# Shaping an antibody against a bacterial DUF4268 protein

The target is a bacterial DUF4268 domain-containing protein, and the sequence used may be a single domain of it.

Target sequence: MEIPTSYIWFLKLKLTKFIPWQFDIELNLNSVINQRFKEEHSLNREVLTFGKRQDMDTFAGFEIKNGKVCENVVVFHLSFQKNTSDWNIIENEYSDFFEFIQNKVLPEMKECIKDEI

Starting binder, an antibody Fv with heavy and light variable domains: VH: EVQLVQSGAEVKKPGASVKVSCKASGYLFSDDNLHWVRQAPGQGLEWIGGIYLYNGYTKYRQKFQGRVTMTADTSTSTVYMELSSLRSEDTAVYYCARKGQITFPGYGPGGLVVWGQGTLVTVSS VL: DVQVTQSPSSLSASVGDRVTITCRSSQSVDPHYGRYLYSWYLHKPGKAPQLLIYEASNRASGVPDRFSGSGSGTDFTLTISSLQPEDFATYYCMQNRGFLITFGQGTKVEIK

Predicted starting complex, target first:
Amino acid sequence: MEIPTSYIWFLKLKLTKFIPWQFDIELNLNSVINQRFKEEHSLNREVLTFGKRQDMDTFAGFEIKNGKVCENVVVFHLSFQKNTSDWNIIENEYSDFFEFIQNKVLPEMKECIKDEI
Amino acid sequence: EVQLVQSGAEVKKPGASVKVSCKASGYLFSDDNLHWVRQAPGQGLEWIGGIYLYNGYTKYRQKFQGRVTMTADTSTSTVYMELSSLRSEDTAVYYCARKGQITFPGYGPGGLVVWGQGTLVTVSS
Amino acid sequence: DVQVTQSPSSLSASVGDRVTITCRSSQSVDPHYGRYLYSWYLHKPGKAPQLLIYEASNRASGVPDRFSGSGSGTDFTLTISSLQPEDFATYYCMQNRGFLITFGQGTKVEIK
């Protein structure tokens, strides 16, 4: 399973704790999160989840197309409820991991710093 | 069944410290997020801080910064909250609480679903 | 610092009444995320608080259908459609923003 190189370098450098985000979760195609994404999102899409927010059930994953892990990042929220077919669980999409870091993670981290005392 | 059991009531003098324990059972402890909330007589609920066991991060309300320390002992599935330099206004019931118990391990409701029974701390001379 | 204000601070009601409690944040959040940040609790003297509503509108396990939540932005509401004898309690909203948790000051619901 080929993983985007940018993410592999983050793991090697132990750049995994970007409060409120965490990136050191196990990559598992059969994880509860990946299965719930398929069940709660009515479109025929798949993800390999690599990150989660610590404070809510919002996740980030690389999209999977034709059995291949793609560069694009999907950010989504899971309700863990039945009957969510009317809900768009996709919060954001980014072309690659660095775009996700720049435009989602760092701004959210800046907001958390404003609340630090 | 998920349960949080707290240590018993404490009576302290001003200037002392108190350490309240919160023992978890019925779930895997290592991914837990535990919070401490208090209620002084005639007052509302007040969040003190939390401990996030996955990465060891602690976050405290500013007014408690420097007086509160939250720690965990994973071998006993217990979290502690220690509050120092006690004042009479610290008299309150102290609760521990955690993010919800769910059908899927490690995930679930975004609120504080499981609460300990509360620990009365009385600060008087 | 985020301020969370409940209204009213107290109310008197009879069994069967419709009760509405509001919670207002000093900061607007992205409407998409805002619903994920709010929860409602019931608290009775001598008992631990009980989660009623999470993520603004989702009932916690075992919570009766008469409890509902809604809202977005800075304004969130808890509604009890037909007040029951066991519903006389103090109600709190809670905002979870990042790792910071803020409770509203509470709304005491008393029997008329």

The site is built largely from target loops. One presents hydrophobic Ile19 and Pro20, another carries Gln54, Asp55, Met56 and Asp57, and a third holds Phe80 and Gln81. Numbering is sequential along each chain, without an antibody numbering scheme. Every structure and outcome here is computed; nothing is measured.

## Heavy p.Asn33Gln, p.Tyr52Pro, p.Phe104Tyr; light p.Phe99Tyr

This variant is predicted to bind more weakly than the starting binder, which remains the working design. Originally, heavy Tyr52 rests against target Gln54, and light Phe99 against target Ile19, Pro20 and Gln54. Heavy Asn33 and Phe104 make little steady contact. The variant cannot be placed reliably, but proline may distort CDR-H2, and a hydroxyl may suit the hydrophobic patch poorly.

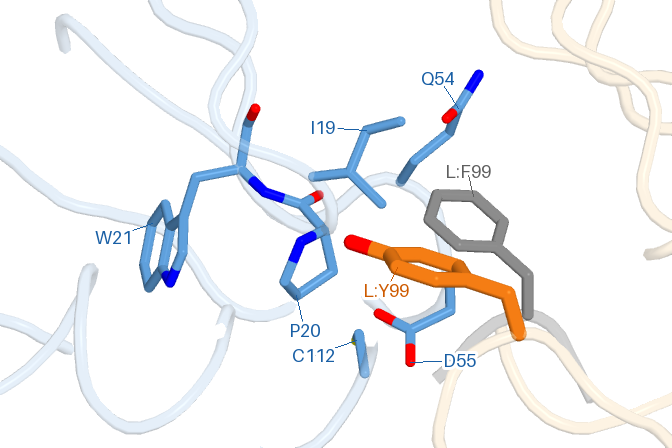
Light p.Phe99Tyr near target Ile19, Pro20 and Gln54, with the old side chain gray, the new one orange and target residues blue. The close-ups each come from a single predicted structure, whose polar contacts are dashed; the discussion ignores those that don't recur across predictions.

## Heavy p.Leu28Ile, p.Tyr107Pro; light p.Tyr33His, p.Asn96Asp

The combination comes out behind in the prediction and is dropped. In the working design, heavy Tyr107 meets target Phe80, light Tyr33 meets target Glu91, and light Asn96 hydrogen-bonds to the backbone of target Asp55. Heavy Leu28 has no steady partner. The new contacts are uncertain, though lost aromatic packing or repulsion between aspartates could contribute.

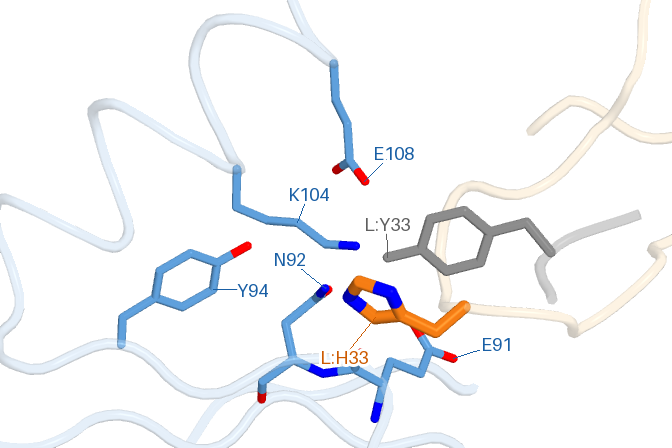
Light p.Tyr33His near target Glu91, Lys104 and Glu108.

## Heavy p.Tyr52Phe, p.Gln101Arg; light p.Asn58Arg

These substitutions are expected to reduce affinity, so the working design stands. Heavy Tyr52, beside target Gln54, loses its hydroxyl. Arginines replace light Asn58, which touches target Gln81, and heavy Gln101, which has no stable contact. Without a dependable pose, the cause is unclear.

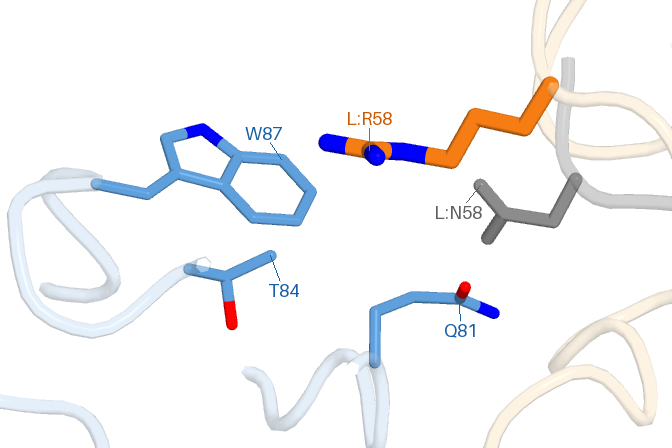
Light p.Asn58Arg with target Gln81, Thr84 and Trp87.

## Heavy p.Tyr54Lys, p.Tyr57Met, p.Lys99His

This set is predicted to diminish binding sharply and is discarded. Heavy Tyr54 lies against target Gln22 and hydrogen-bonds to target Asp24, while heavy Tyr57 does likewise with target Ile19 and Glu116. Heavy Lys99 forms a salt bridge with target Asp57. No reliable pose emerges, but both tyrosine rings disappear, and mostly neutral histidine is unlikely to preserve the bridge.

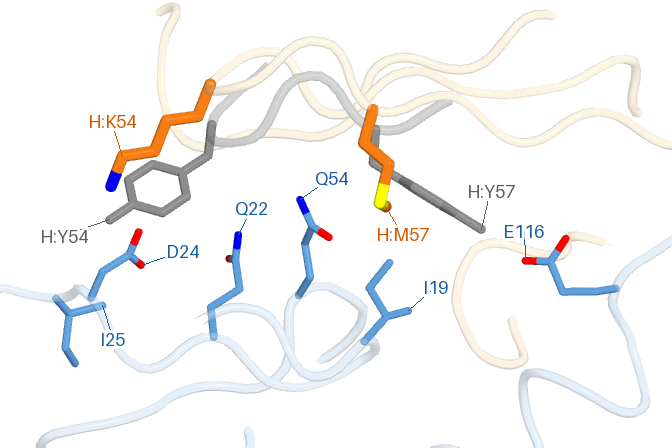
Heavy p.Tyr54Lys and p.Tyr57Met near target Ile19, Gln22, Asp24 and Glu116.

## Heavy p.Asp31Lys, p.Asn55Tyr, p.Gln101Arg, p.Tyr107Val

The variant is predicted to bind more tightly and becomes the working design. Heavy Asn55 reaches only target Lys17 and Gln54. Tyrosine there also covers target Ile19 and Pro20 and hydrogen-bonds to the backbone of target Pro20 and Trp21. A ring with a polar tip suits a loop offering both nonpolar surface and exposed backbone, although its effect is not isolated.

Heavy Lys31 newly grazes target Asp24 and nearby residues. Heavy Arg101 hydrogen-bonds to target Gln54 but approaches positive target Lys52. Heavy Val107 retains contact with target Phe80, while light Tyr33 leaves target Glu91.

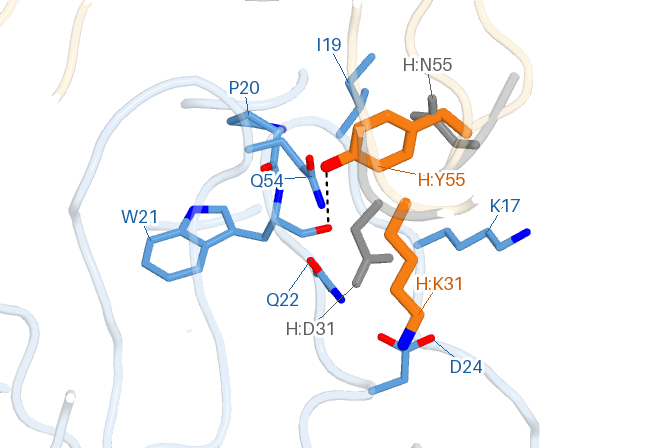
Heavy p.Asn55Tyr and p.Asp31Lys with target Lys17, Ile19, Pro20, Trp21 and Asp24.

## Heavy p.Ile102Phe, p.Pro109Ala; light p.Tyr54His

Together these are predicted to be very harmful, and none is kept. Heavy Ile102 nestles among target Ile33, Asp57, Phe59 and Phe80, and heavy Pro109 skims target Asp57. Light Tyr54, a framework residue, hydrogen-bonds to the backbone of target Ser79. The new arrangement is unresolved; phenylalanine may crowd the hydrophobic patch, alanine may loosen CDR-H3, and histidine may fall short of the backbone.

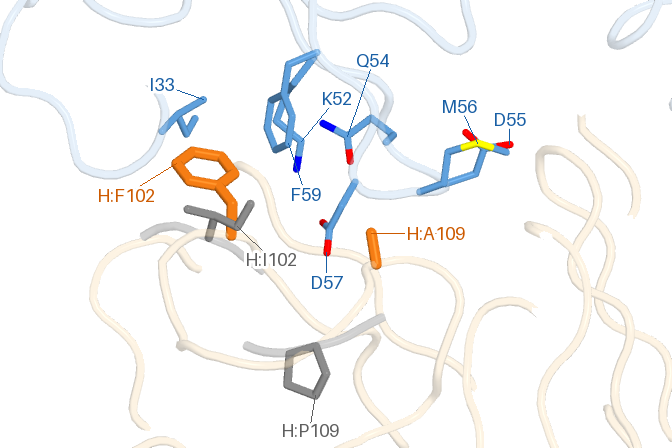
Heavy p.Ile102Phe and p.Pro109Ala near target Ile33, Asp57 and Phe59.

## Heavy p.Asn33His, p.Tyr55Leu; light p.Glu55Leu

This variant comes out far behind in the prediction and is set aside. It replaces three hydrogen-bonding residues: heavy Asn33 reaches the backbone of target Gln54, heavy Tyr55 that of target Pro20 and Trp21, and light Glu55 reaches target His77. Leucine side chains cannot make such bonds. That loss may outweigh removing a negative charge near target Asp57, though there is no trustworthy pose to check.

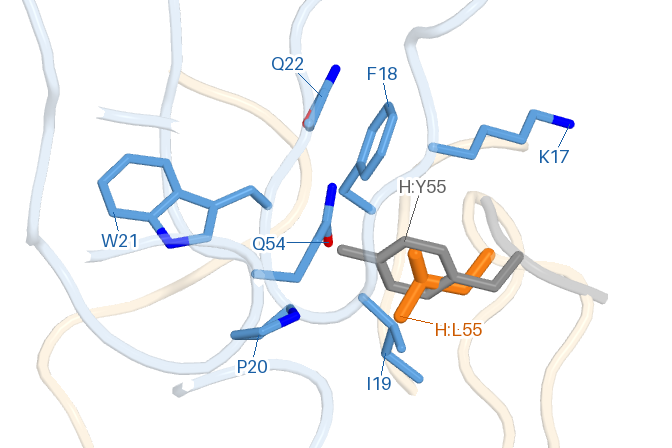
Heavy p.Tyr55Leu beside target Ile19, Pro20 and Trp21.

## Heavy p.Pro109Ile; light p.Tyr33Asn, p.Arg35Leu

These substitutions are expected to reduce affinity greatly, leaving the working design unchanged. There, light Tyr33 contacts target Met56 and hydrogen-bonds to target Lys104 and Glu108, while light Arg35 lies against target Trp87. Shorter side chains may miss these partners, and losing heavy Pro109 may reshape CDR-H3, but the variant's placement is uncertain.

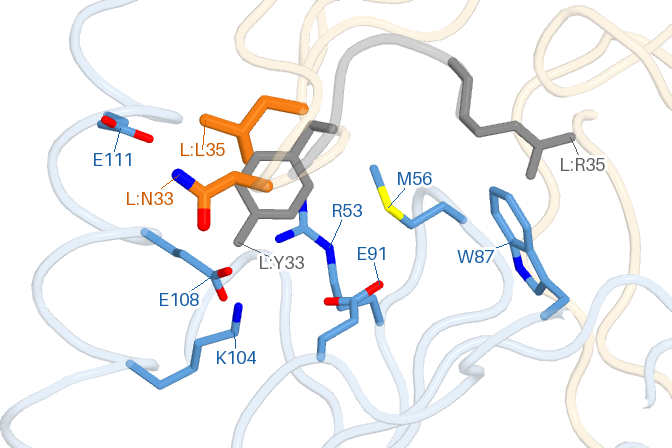
Light p.Tyr33Asn and p.Arg35Leu with target Met56, Trp87, Lys104 and Glu108.

## Heavy p.Lys99Tyr, p.Arg101Thr; light p.Asn58Ser

The combination is predicted to boost binding and is carried forward. Heavy Tyr99 preserves the lysine's packing and hydrogen bond to the backbone at target Asp55. Heavy Thr101 gives up the bond to target Gln54 and settles against target Asp55 and Met56, plausibly relieving repulsion from target Lys52.

There are losses too. Light Ser58 only brushes target Gln81, heavy Ile102 leaves target Asp57 and Phe59, and light Tyr33 loses its bond to target Glu108.

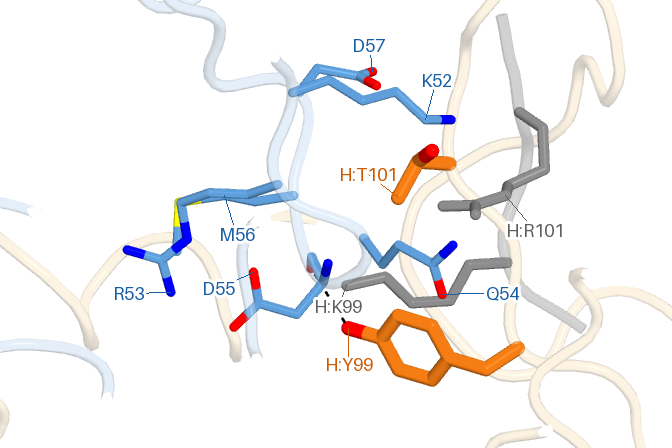
Heavy p.Arg101Thr and p.Lys99Tyr near target Lys52, Asp55 and Met56.

## Light p.Tyr33His, p.Ser58Arg, p.Gly98Ser

This set is expected to enhance affinity and joins the working design. Light Tyr33, by now against target Arg53, gives way to a histidine touching target Met56 and Glu91. The longer light Arg58 reaches target Ser79 and Gln81, and light Ser98 sits against target Cys112, which glycine hardly meets. Closer packing may explain the gain. Light His33 and Arg58 each appear in an earlier losing variant, so a combination's result need not apply to each member.

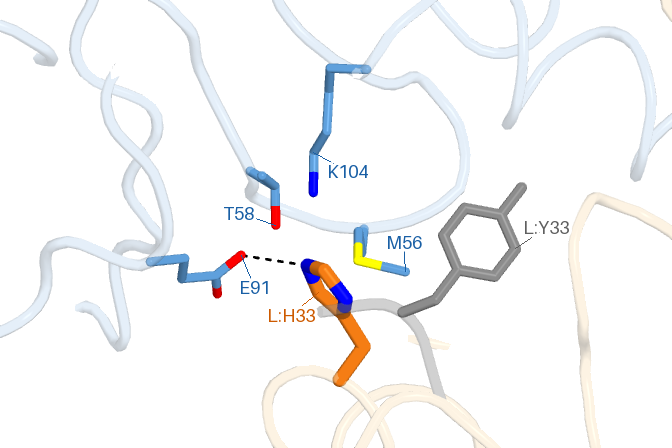
Light p.Tyr33His with target Met56, Thr58 and Glu91.

## Heavy p.Tyr57Phe, p.Thr101Arg; light p.Phe99Asn

The variant is predicted to bind much more weakly and is not retained. The pose shifts. Where light Phe99 covers target Ile19, Pro20, Asp55 and Cys112, asparagine makes only glancing contact. Heavy Arg101 loses threonine's fit against target Asp55 and Met56, and heavy Phe57 keeps target Ile19 but trades target Ile113 for Glu116. Lost hydrophobic packing is a plausible contributor.

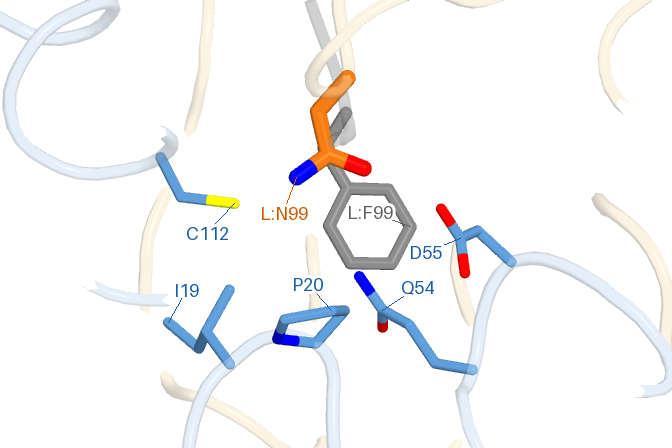
Light p.Phe99Asn near target Ile19, Pro20, Asp55 and Cys112.

## Heavy p.Tyr99Gln, p.Thr103Ala; light p.Tyr36Gln, p.Arg58Gln

These changes are predicted to be strongly harmful and are dropped. Light Tyr36 lies against target Met56 and His77 and hydrogen-bonds to target Glu91, whereas glutamine finds no steady partner. Heavy Gln99 scarcely reaches target Asp55. Heavy Ala103 exchanges packing against target Asp57 and Phe59 for a backbone hydrogen bond to the former, and light Gln58 trades packing for a bond to target Gln81. These bonds, plus a new contact between light Arg35 and target Met56, apparently cannot replace the lost surface.

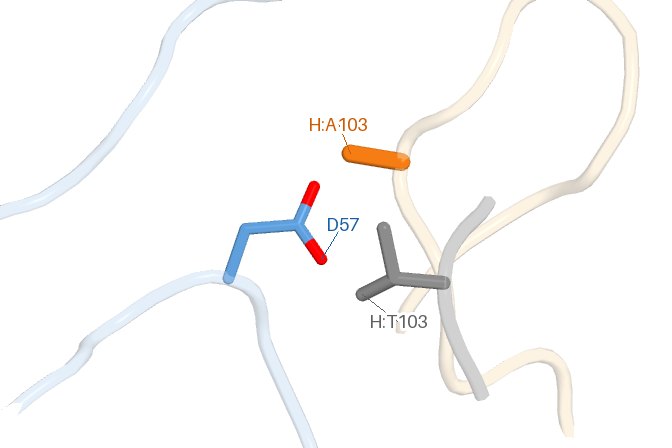
Heavy p.Thr103Ala beside target Asp57.

## Heavy p.Tyr57Asp; light p.Glu55Tyr, p.Ser98Asp

This variant comes out behind in the prediction, so the working design holds. Heavy Asp57 gives up target Ile19 and Ile113 and sits near target Glu116, probably a repulsive pairing. Light Asp98 still touches target Cys112. Light Tyr55 replaces a like-charge encounter with a hydrogen bond to the backbone of target Asp57. It also meets target Met56, while light Tyr36 loses target Met56 and His77. New polar contacts from heavy Asn33, Tyr54 and Lys59 seem insufficient compensation.

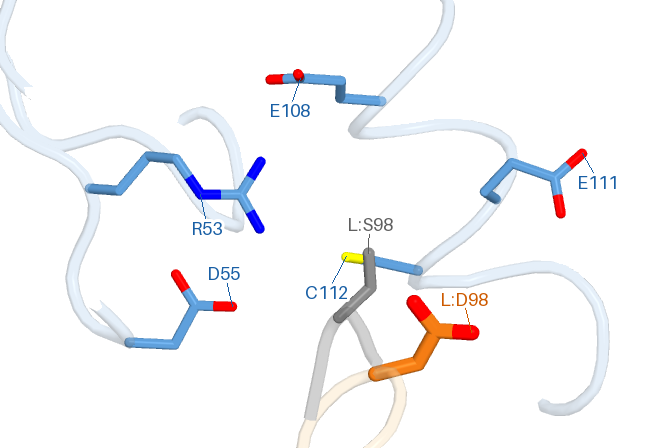
Light p.Ser98Asp with target Asp55, Glu111 and Cys112.

## Heavy p.Thr103Lys; light p.His33Tyr, p.Ser98Asp

The set is predicted to diminish binding greatly and is discarded. In a shifted pose, heavy Lys103 loses threonine's contacts with target Asp57 and Phe59, and light Tyr33 meets target Glu108 instead of Met56 and Glu91. Light Asp98 keeps target Cys112 but presses against negative target Glu111. Lost packing and repulsion may outweigh gains elsewhere, including heavy Val107 against target Phe59 and Phe80.

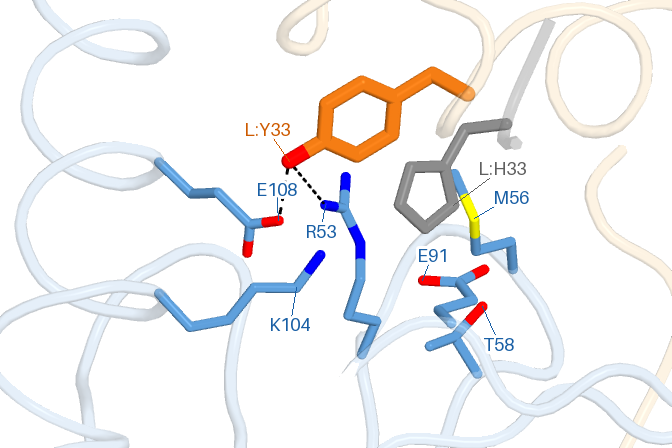
Light p.His33Tyr near target Met56, Glu91 and Glu108.

## The resulting design

The best design carries heavy p.Asp31Lys, p.Asn55Tyr, p.Lys99Tyr, p.Gln101Thr and p.Tyr107Val, with light p.Tyr33His, p.Asn58Arg and p.Gly98Ser. It comes out far ahead of the start in the prediction, and its modelled interface is moderately confident.

Final sequence: VH: EVQLVQSGAEVKKPGASVKVSCKASGYLFSKDNLHWVRQAPGQGLEWIGGIYLYYGYTKYRQKFQGRVTMTADTSTSTVYMELSSLRSEDTAVYYCARYGTITFPGVGPGGLVVWGQGTLVTVSS VL: DVQVTQSPSSLSASVGDRVTITCRSSQSVDPHHGRYLYSWYLHKPGKAPQLLIYEASRRASGVPDRFSGSGSGTDFTLTISSLQPEDFATYYCMQNRSFLITFGQGTKVEIK

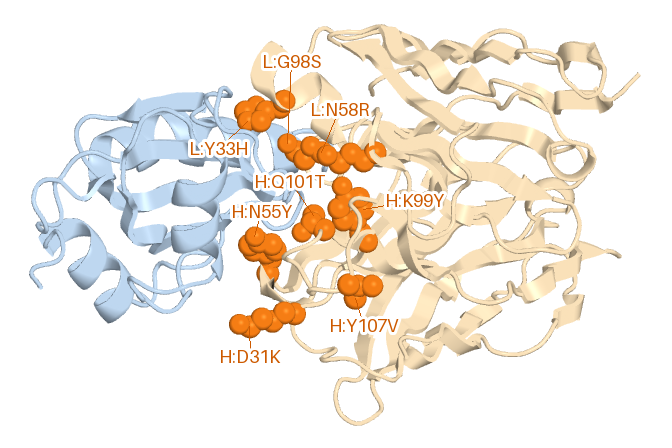
The whole final complex, with the target pale blue, the binder pale orange and side chains that differ from the start as orange spheres.

## What this target wants from a binder

Because substitutions always come in groups, preferences at individual positions are inferences. Around target Ile19 and Pro20, the predictions favor aromatic cover from heavy Tyr55, heavy Tyr57 and light Phe99, with hydrogen bonds from heavy Tyr55 to the target backbone and heavy Tyr54 to target Asp24.

Along target Asp55 to Phe59 and nearby Phe80, they favor uncharged CDR-H3 residues: heavy Tyr99, then compact, branched heavy Thr101, Ile102 and Thr103. Polar rings at light His33 and Tyr36 suit target Met56 and Glu91, long light Arg58 reaches target Gln81, and small light Ser98 fits beside target Cys112.

The predictions disfavor combinations that strip these rings, enlarge heavy positions 102 or 103, or put acidic side chains near target Glu111 and Glu116.